# Fitting a helical minibinder to a Deinococcus DksA-type protein

The surface this binder covers is rich in aromatic side chains, with strands and a proline-containing loop on one side, short helical stretches alongside, and acidic residues at the edges. It belongs to a DksA C4-type domain-containing protein from Deinococcus, and the sequence may represent just one domain. All structures and binding changes here are computed predictions, not experimental observations.

Target sequence: MTSTDEQLLQDFFRIRVIADRAVLEVACLSWEGPHTPITTWETVEELRSGMDAQARARAALEDERWFGVCTLCGERNPNGWLMTLDDECICHRCAERHRQIVF

Starting binder, 91 residues: SLAEEIEAEKERIRAELDERAAHFQRFLDRYRERHPEDVEFVEQLERDVRKLVEAQREPIDREDSPSRLRIIADWNKMAMYRLNQAIQARQ

The predicted pose of the binder on its target:
Amino acid sequence: MTSTDEQLLQDFFRIRVIADRAVLEVACLSWEGPHTPITTWETVEELRSGMDAQARARAALEDERWFGVCTLCGERNPNGWLMTLDDECICHRCAERHRQIVF
Amino acid sequence: SLAEEIEAEKERIRAELDERAAHFQRFLDRYRERHPEDVEFVEQLERDVRKLVEAQREPIDREDSPSRLRIIADWNKMAMYRLNQAIQARQ
Repeated sequence: MTSTDEQLLQDFFRIRVIADRAVLEVACLSWEGPHTPITTWETVEELRSGMDAQARARAALEDERWFGVCTLCGERNPNGWLMTLDDECICHRCAERHRQIVF
Repeated sequence: SLAEEIEAEKERIRAELDERAAHFQRFLDRYRERHPEDVEFVEQLERDVRKLVEAQREPIDREDSPSRLRIIADWNKMAMYRLNQAIQARQ
């Protein structure tokens, strides 16, 4: 609840069951064209017998396909929330707080 | 109740997006007056704003998580920021 990673696990992961198969999915934030935000659910992996879904989701938080780390605050963000300003990879909160970006 | 708070939050998010879009449209109207030769650029941004507003209706309506609703609200703010940047880059 107080950890950014715990919030990401809660908000950006789900288990989808199709025909008795369980698939761990991650929400990907992207853009349709230049100005329309979309969210798609991408397959992380199929959850087979004996797999711990929470452990697999935690491993996916470190996967550069979906998440990155803000260089200013050190917190993990979905890639769609990270922007490049002056060769820095920073989250939108740090951009607003420390780079005078008005959202 | 929690359900009433969630519905109130949805209404607040809808209203904020509509207000930001209306504010942006007023800016576009003034831009059109100053730059009548740039009508295609203005019309494209008007289409982009309509698409943004329409595209967000379903995600807001179906969401039942307060934290995910805040994510949607933040995403809407980022979309409006990018629209404003398109005008700034044009000028």

The binder's third helix makes most of the starting contacts, running from the target's Asp11, past its Trp81 and Trp31, to its terminal Phe103. The second helix lies against the target's His35 and Pro37. Each mutant carries two changes to the binder and is compared with the baseline, the best design up to that point.

## 1. Positions 77 and 79

Glutamate in place of Lys77, with leucine in place of Ala79, is predicted to destabilize the complex severely. In the baseline, Lys77 lies against the target's Phe103, and Ala79 against its Trp31 and Pro37. The mutant has no reliable bound geometry. Leucine may overfill a small space, or the reversed charge may be repelled by the target's Glu96.

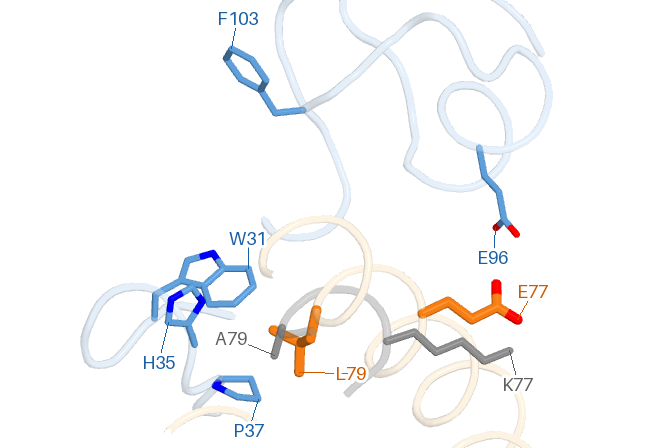
Leucine in place of Ala79 and glutamate in place of Lys77 near target Trp31, Pro37, Glu96 and Phe103, with old side chains gray, new ones orange and target residues blue. Throughout, dashed lines are the polar contacts of just the one model drawn; only those that persist from model to model count as bonds in the text.

## 2. Positions 68 and 81

With leucine in place of both Arg68 and Tyr81, predicted binding is stronger. Position 68 trades contact with the target's Asp11 for packing on its Trp41, a natural partner for a hydrophobic side chain. Position 81 keeps the target's Phe103 and exchanges its Ile101 for its Met83.

The binder's Ser67 loses a hydrogen bond to target Asp11, but its Lys77 gains one to target His92, plus a salt bridge to target Glu96. Either leucine could be responsible, and both enter the baseline.

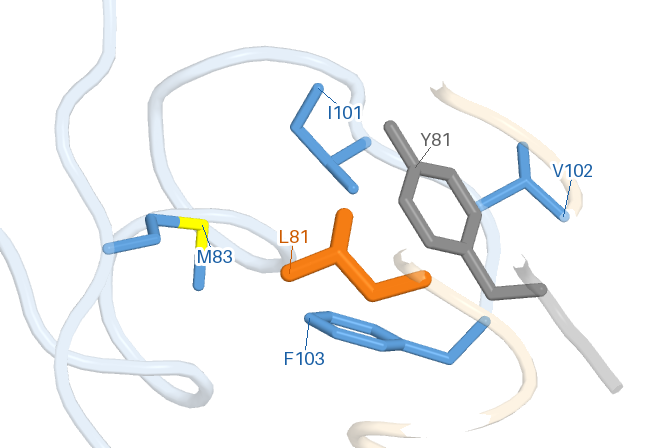
Leucine in place of Tyr81, with target Met83, Ile101, Val102 and Phe103.

## 3. Positions 45 and 51

Phenylalanine in place of Leu45 and isoleucine in place of Lys51 weaken the modelled interaction. Both old residues only graze the target. Phe45 finds no lasting partner, and Ile51 merely brushes target Thr36, so the added hydrophobic surface seems to buy nothing. The binder's Lys77 also loses its hydrogen bond to target His92.

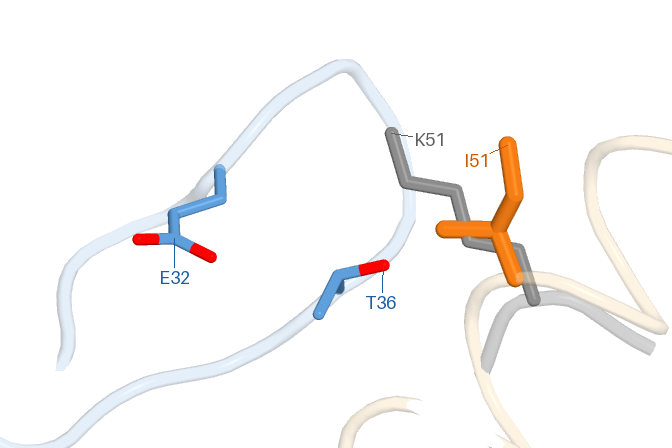
Isoleucine in place of Lys51, beside target Glu32 and Thr36.

## 4. Positions 48 and 68

Predicted affinity falls sharply with isoleucine in place of Asp48 and phenylalanine in place of Leu68. The mutant cannot be placed with confidence. Isoleucine removes the carboxylate that hydrogen-bonds to target His35, while a rigid ring may fit against target Trp41 less well than leucine does.

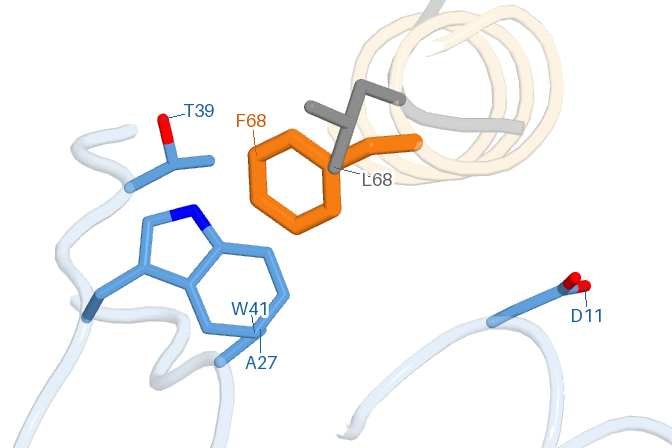
Phenylalanine in place of Leu68, among target Asp11, Ala27, Thr39 and Trp41.

## 5. Positions 74 and 75

Glutamate in place of Asp74, together with phenylalanine in place of Trp75, is computed to be highly unfavorable. Trp75 packs widely and hydrogen-bonds to target Thr39. Phenylalanine has no donor for that bond, and it also loses the target's Phe12, Cys28 and Gly80.

Glu74 stays on target Trp81 and gains a hydrogen bond to target His92, while the binder's Lys77 loses its hold on that histidine and on target Glu96 and Phe103. Both changes may therefore carry a cost.

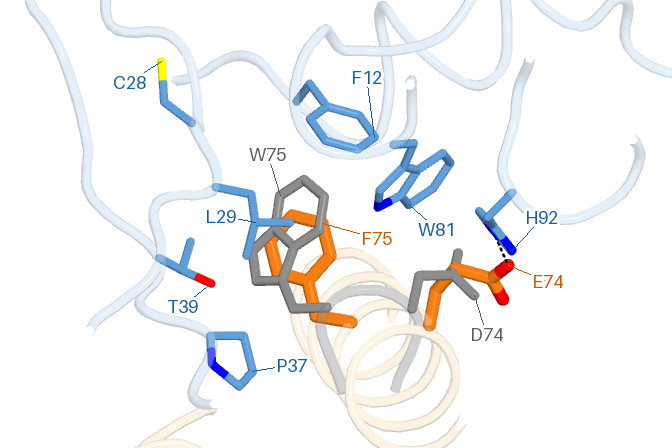
Phenylalanine in place of Trp75 and glutamate in place of Asp74, with target Phe12, Pro37, Thr39, Trp81 and His92.

## 6. Positions 77 and 84

Methionine in place of Lys77 and glutamine in place of Asn84 make predicted binding much weaker. Gln84 preserves the hydrogen bond to the backbone of target Val102. Met77 packs on the target's His92 and Phe103, but cannot reproduce lysine's hydrogen bond or its salt bridge to target Glu96. The binder's Arg20 takes over that salt bridge while losing its bond to the backbone of target Phe103, which may be a poor exchange.

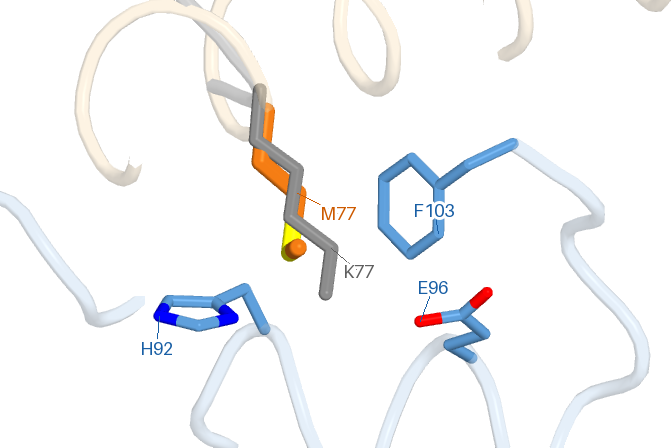
Methionine in place of Lys77, near target His92, Glu96 and Phe103.

## 7. Positions 68 and 79

The modelled interaction gets far weaker with arginine in place of Leu68 and glycine in place of Ala79. The restored arginine gives up target Trp41 and scarcely reaches target Asp11. Glycine removes the methyl group resting on the target's Trp31 and Pro37, and generally makes helices less stable. The binder's Leu52 and Gln56 also let go of that proline, suggesting that the second helix shifts.

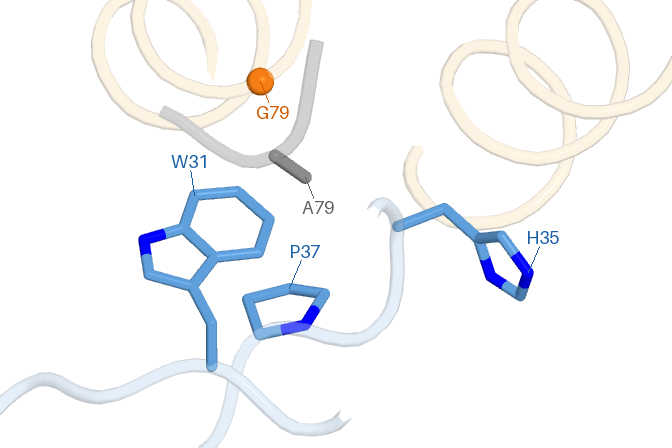
Glycine in place of Ala79, facing target Trp31, His35 and Pro37.

## 8. Positions 71 and 84

Methionine in place of Ile71, paired with glutamine in place of Asn84, is predicted to destabilize the complex greatly. No dependable binding mode emerges. Ile71 sits against the target's Asp11 and Phe12, where a compact, branched side chain may fit better than a flexible one. Gln84 also appears in mutant 6, so it remains a suspect too.

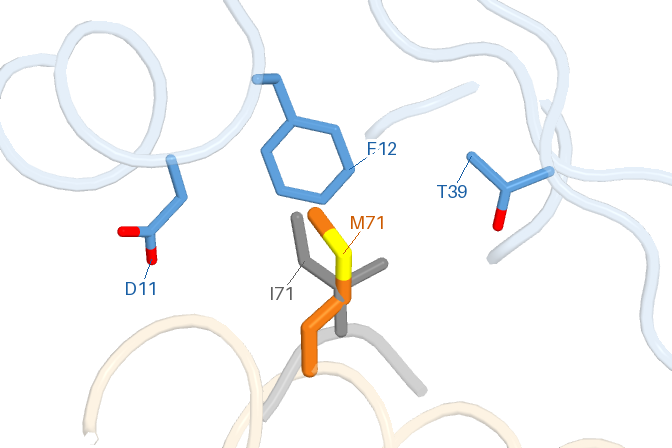
Methionine in place of Ile71, with target Asp11, Phe12 and Thr39.

## 9. Positions 52 and 84

With alanine in place of Leu52 and threonine in place of Asn84, predicted affinity falls steeply. The binder's placement becomes uncertain. Alanine is probably too short to cover target Pro37 as leucine does, and threonine may not reach the backbone of target Val102.

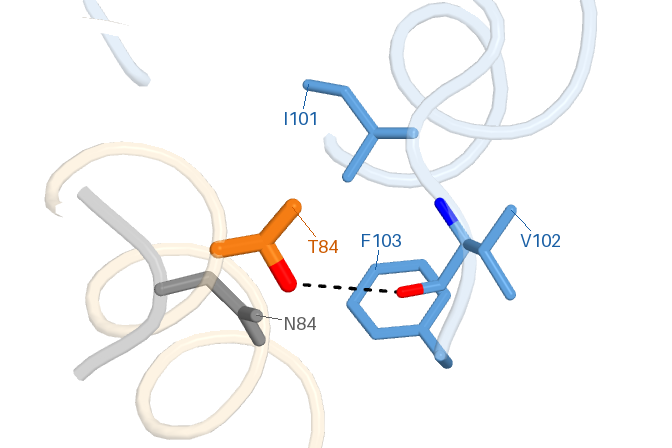
Threonine in place of Asn84, beside target Ile101, Val102 and Phe103.

## 10. Positions 45 and 84

Methionine in place of Leu45 and proline in place of Asn84 are computed to be very unfavorable. There is no trustworthy model of this complex. Leu45 makes only a glancing contact with target His35, so proline is the likelier cause: it removes the amide that bonds to target Val102 and tends to break helices.

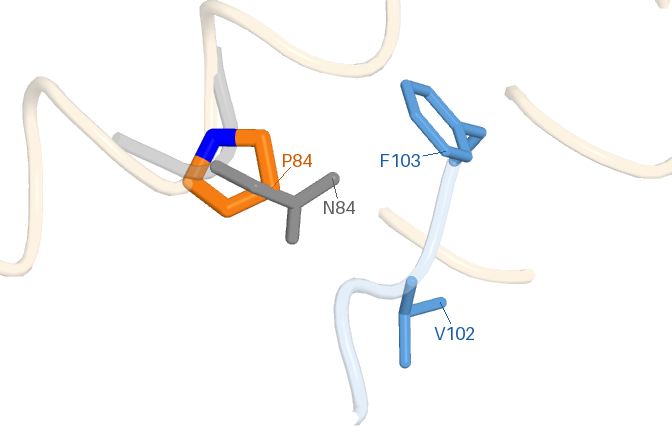
Proline in place of Asn84, overlaid on the baseline pose near target Val102 and Phe103.

## 11. Positions 78 and 82

Predicted binding is far weaker with serine in place of Met78 and valine in place of Arg82. The mutant finds no convincing position. Met78 lies among the target's Gly80, Trp81, Met83 and His92, a site likely to suit a small polar serine poorly. Arg82 packs on target Trp31 and His35 and hydrogen-bonds to the backbone of target Pro34, which valine's side chain cannot do.

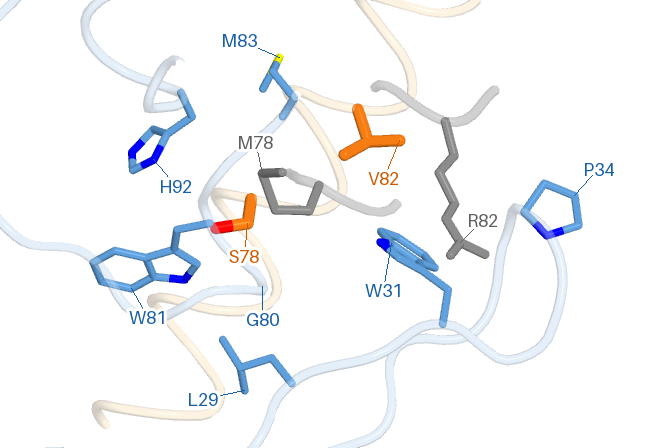
Serine in place of Met78 and valine in place of Arg82, with target Trp31, Pro34, Trp81, Met83 and His92.

## 12. Positions 79 and 82

Methionine in place of Ala79, with lysine in place of Arg82, greatly weakens the modelled interaction. How it would bind is unresolved. Like leucine in mutant 1, methionine may be too large for the space by the target's Trp31 and Pro37. Lysine keeps the positive charge but lacks arginine's flat guanidinium group, which suits an aromatic neighbor.

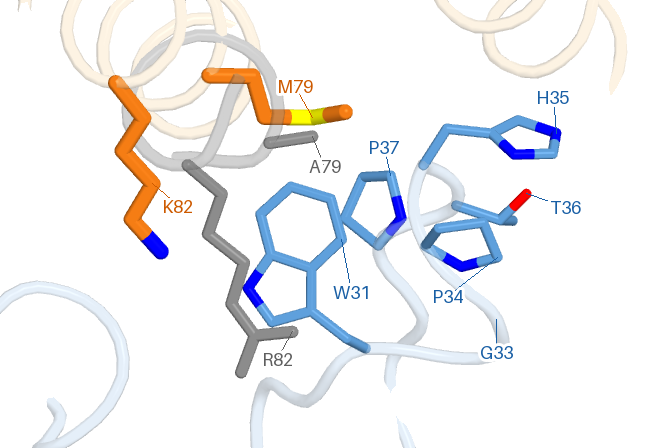
Methionine in place of Ala79 and lysine in place of Arg82, along target Trp31, Pro34, His35 and Pro37.

## 13. Positions 25 and 75

Arginine in place of both Gln25 and Trp75 is predicted to stabilize the complex. Position 25 has no persistent target contact before or after. Arg75 gives up some of tryptophan's packing, but keeps the target's Pro37 and Trp81, adds its Ile38, and preserves the hydrogen bond to its Thr39. Set beside phenylalanine in mutant 5, this suggests that a long hydrogen-bond donor matters more here than an aromatic ring.

Elsewhere, the binder's Arg20 pairs with target Glu96, its Ser67 bonds again to target Asp11, and its Ile71 packs on target Trp81. Both arginines are carried forward.

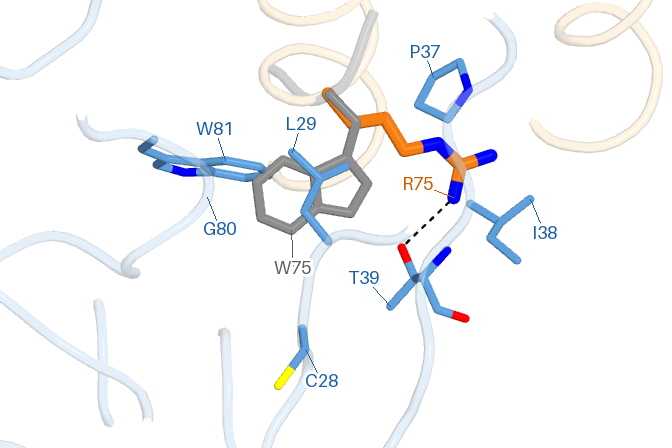
Arginine in place of Trp75, among target Leu29, Pro37, Ile38, Thr39 and Trp81.

## 14. Positions 74 and 75

Proline in place of both Asp74 and Arg75 brings a large fall in predicted affinity. No credible pose remains. Both old residues pack on target Trp81, and Arg75 supplies the bond to target Thr39. Consecutive prolines would remove that bond and probably distort the main binding helix.

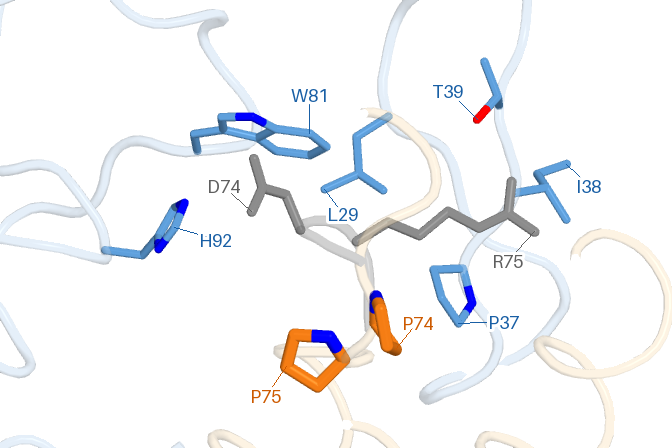
Prolines in place of Asp74 and Arg75, overlaid on the baseline pose near target Pro37, Thr39, Trp81 and His92.

## 15. Positions 20 and 76

Alanine in place of Arg20 and lysine in place of Asn76 are computed to be strongly unfavorable. The binder's orientation is left in doubt. Alanine can make neither Arg20's salt bridge to target Glu96 nor its hydrogen bond to the backbone of target Phe103. Asn76 only skims target Pro37, although a longer lysine could bring problems of its own.

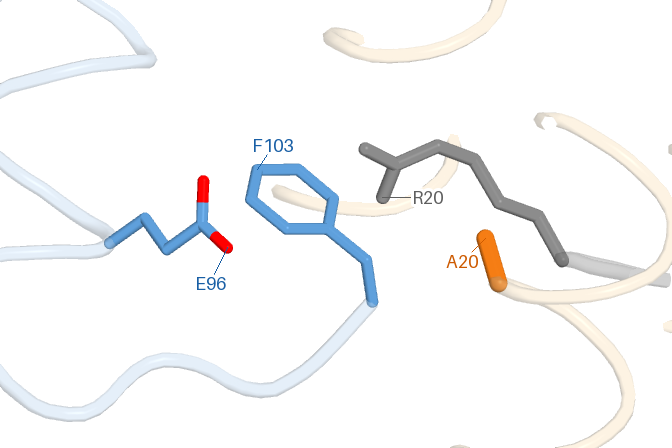
Alanine in place of Arg20, opposite target Glu96 and Phe103.

## 16. Positions 67 and 84

With glutamine in place of Ser67 and leucine in place of Asn84, the modelled interaction gets much weaker. No well-defined complex forms in the prediction. Serine hydrogen-bonds to target Asp11 at close range, where glutamine may be too long. Leucine's side chain cannot replace asparagine's bond to the backbone of target Val102.

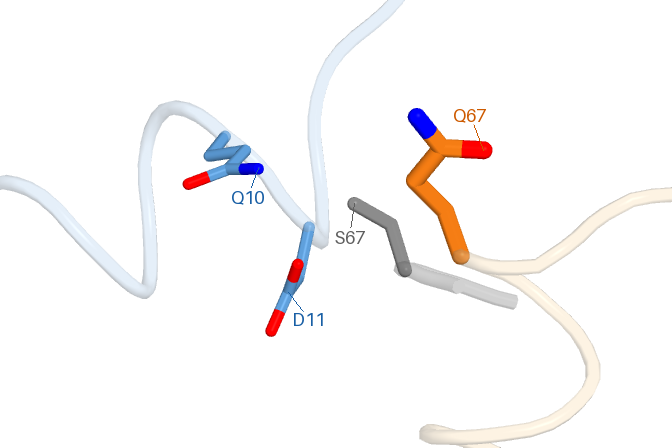
Glutamine in place of Ser67, beside target Gln10 and Asp11.

## 17. Positions 20 and 82

Tyrosine in place of Arg20, combined with valine in place of Arg82, is predicted to destabilize the complex badly. The mutant has no reliable placement. Tyrosine lacks the charge to pair with target Glu96, and valine again removes the side chain that bonds to the backbone of target Pro34. Either loss could be enough.

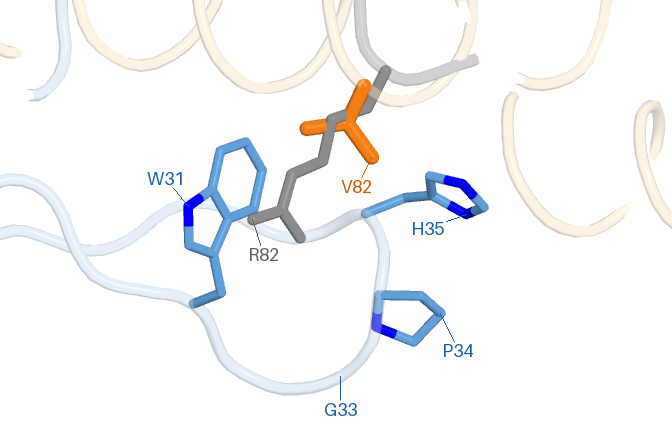
Valine in place of Arg82, overlaid on the baseline pose by target Trp31, Gly33, Pro34 and His35.

## 18. Positions 74 and 81

Predicted binding weakens drastically with glutamate in place of Asp74 and tyrosine in place of Leu81. The bound arrangement is uncertain. Asp74 rests on target Trp81, and the binder's Leu81 on target Met83 and Phe103. Both replacements are larger and could crowd these sites, but the starting design accommodates tyrosine, so the old contacts do not fully explain the result.

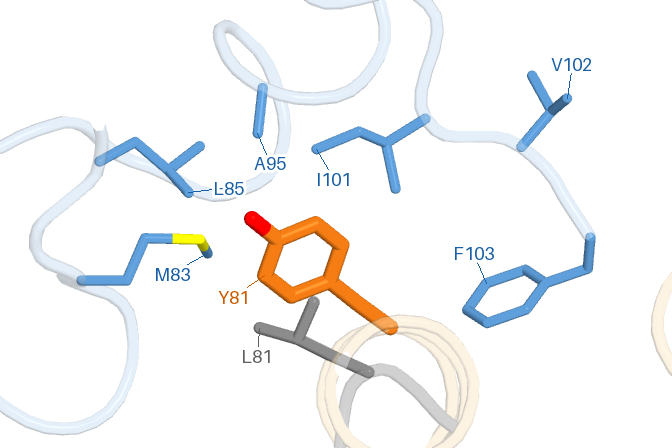
Tyrosine in place of Leu81, with target Met83, Leu85, Ala95, Ile101 and Phe103.

## 19. Positions 48 and 78

With glutamate in place of Asp48 and valine in place of Met78, predicted affinity rises. Glu48 loses the hydrogen bond to target His35 but packs on both that residue and target Pro34. Val78 gives up target Leu29 while staying against the target's Trp31, Trp81 and His92, so a compact hydrophobic group appears sufficient.

The binder's Leu81 moves from target Phe103 to target His92, and its Arg20 loses the bond to that phenylalanine's backbone. These mixed exchanges do not show which change helps. Both are kept.

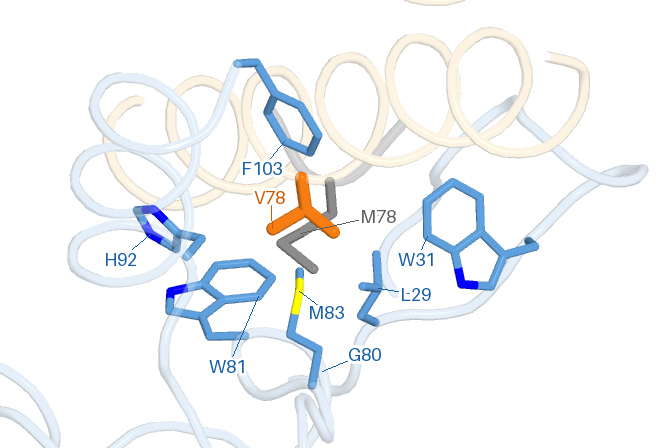
Valine in place of Met78, among target Leu29, Trp31, Trp81, Met83 and His92.

## The final design

Mutant 19 is the best design overall, with a confidently modelled interface and much stronger predicted binding than the start. It carries Arg25, Glu48, Leu68, Arg75, Val78 and Leu81.

Final sequence: SLAEEIEAEKERIRAELDERAAHFRRFLDRYRERHPEDVEFVEQLEREVRKLVEAQREPIDREDSPSLLRIIADRNKVAMLRLNQAIQARQ

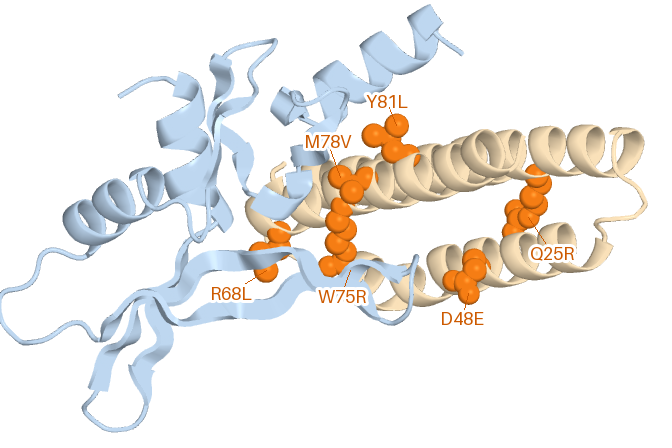
The whole final complex, with the target pale blue, the binder pale orange and side chains that differ from the start as orange spheres.

## What this target wants

Because the changes come in pairs, preferences at single positions are inferences. The predictions favor an unbroken third helix with modest-sized hydrophobic side chains: Leu68 on target Trp41, Ile71 on target Phe12 and Trp81, Val78 among target Trp31, Trp81 and His92, and Leu81 on target Met83 and His92. Position 79 appears to need alanine's small methyl group against target Trp31 and Pro37.

They also favor polar side chains matched to particular partners. Position 75 suits a long donor that reaches target Thr39. Arg20 pairs with target Glu96, Ser67 and Arg70 engage target Asp11, and Asp74 and Arg82 lie against target Trp81 and Trp31, respectively. From the second helix, Glu48, Leu52 and Gln56 hold the target's stretch from Pro34 to Pro37.

The predictions argue against prolines in the binding helix, glycine or bulky residues at 79, serine at 78, replacing Arg20 or Arg82, and extra hydrophobic surface at peripheral positions 45 and 51. They also favor leaving Lys77 and Asn84 alone: neither is among the final contacts, but every mutant that replaces one has far weaker predicted binding.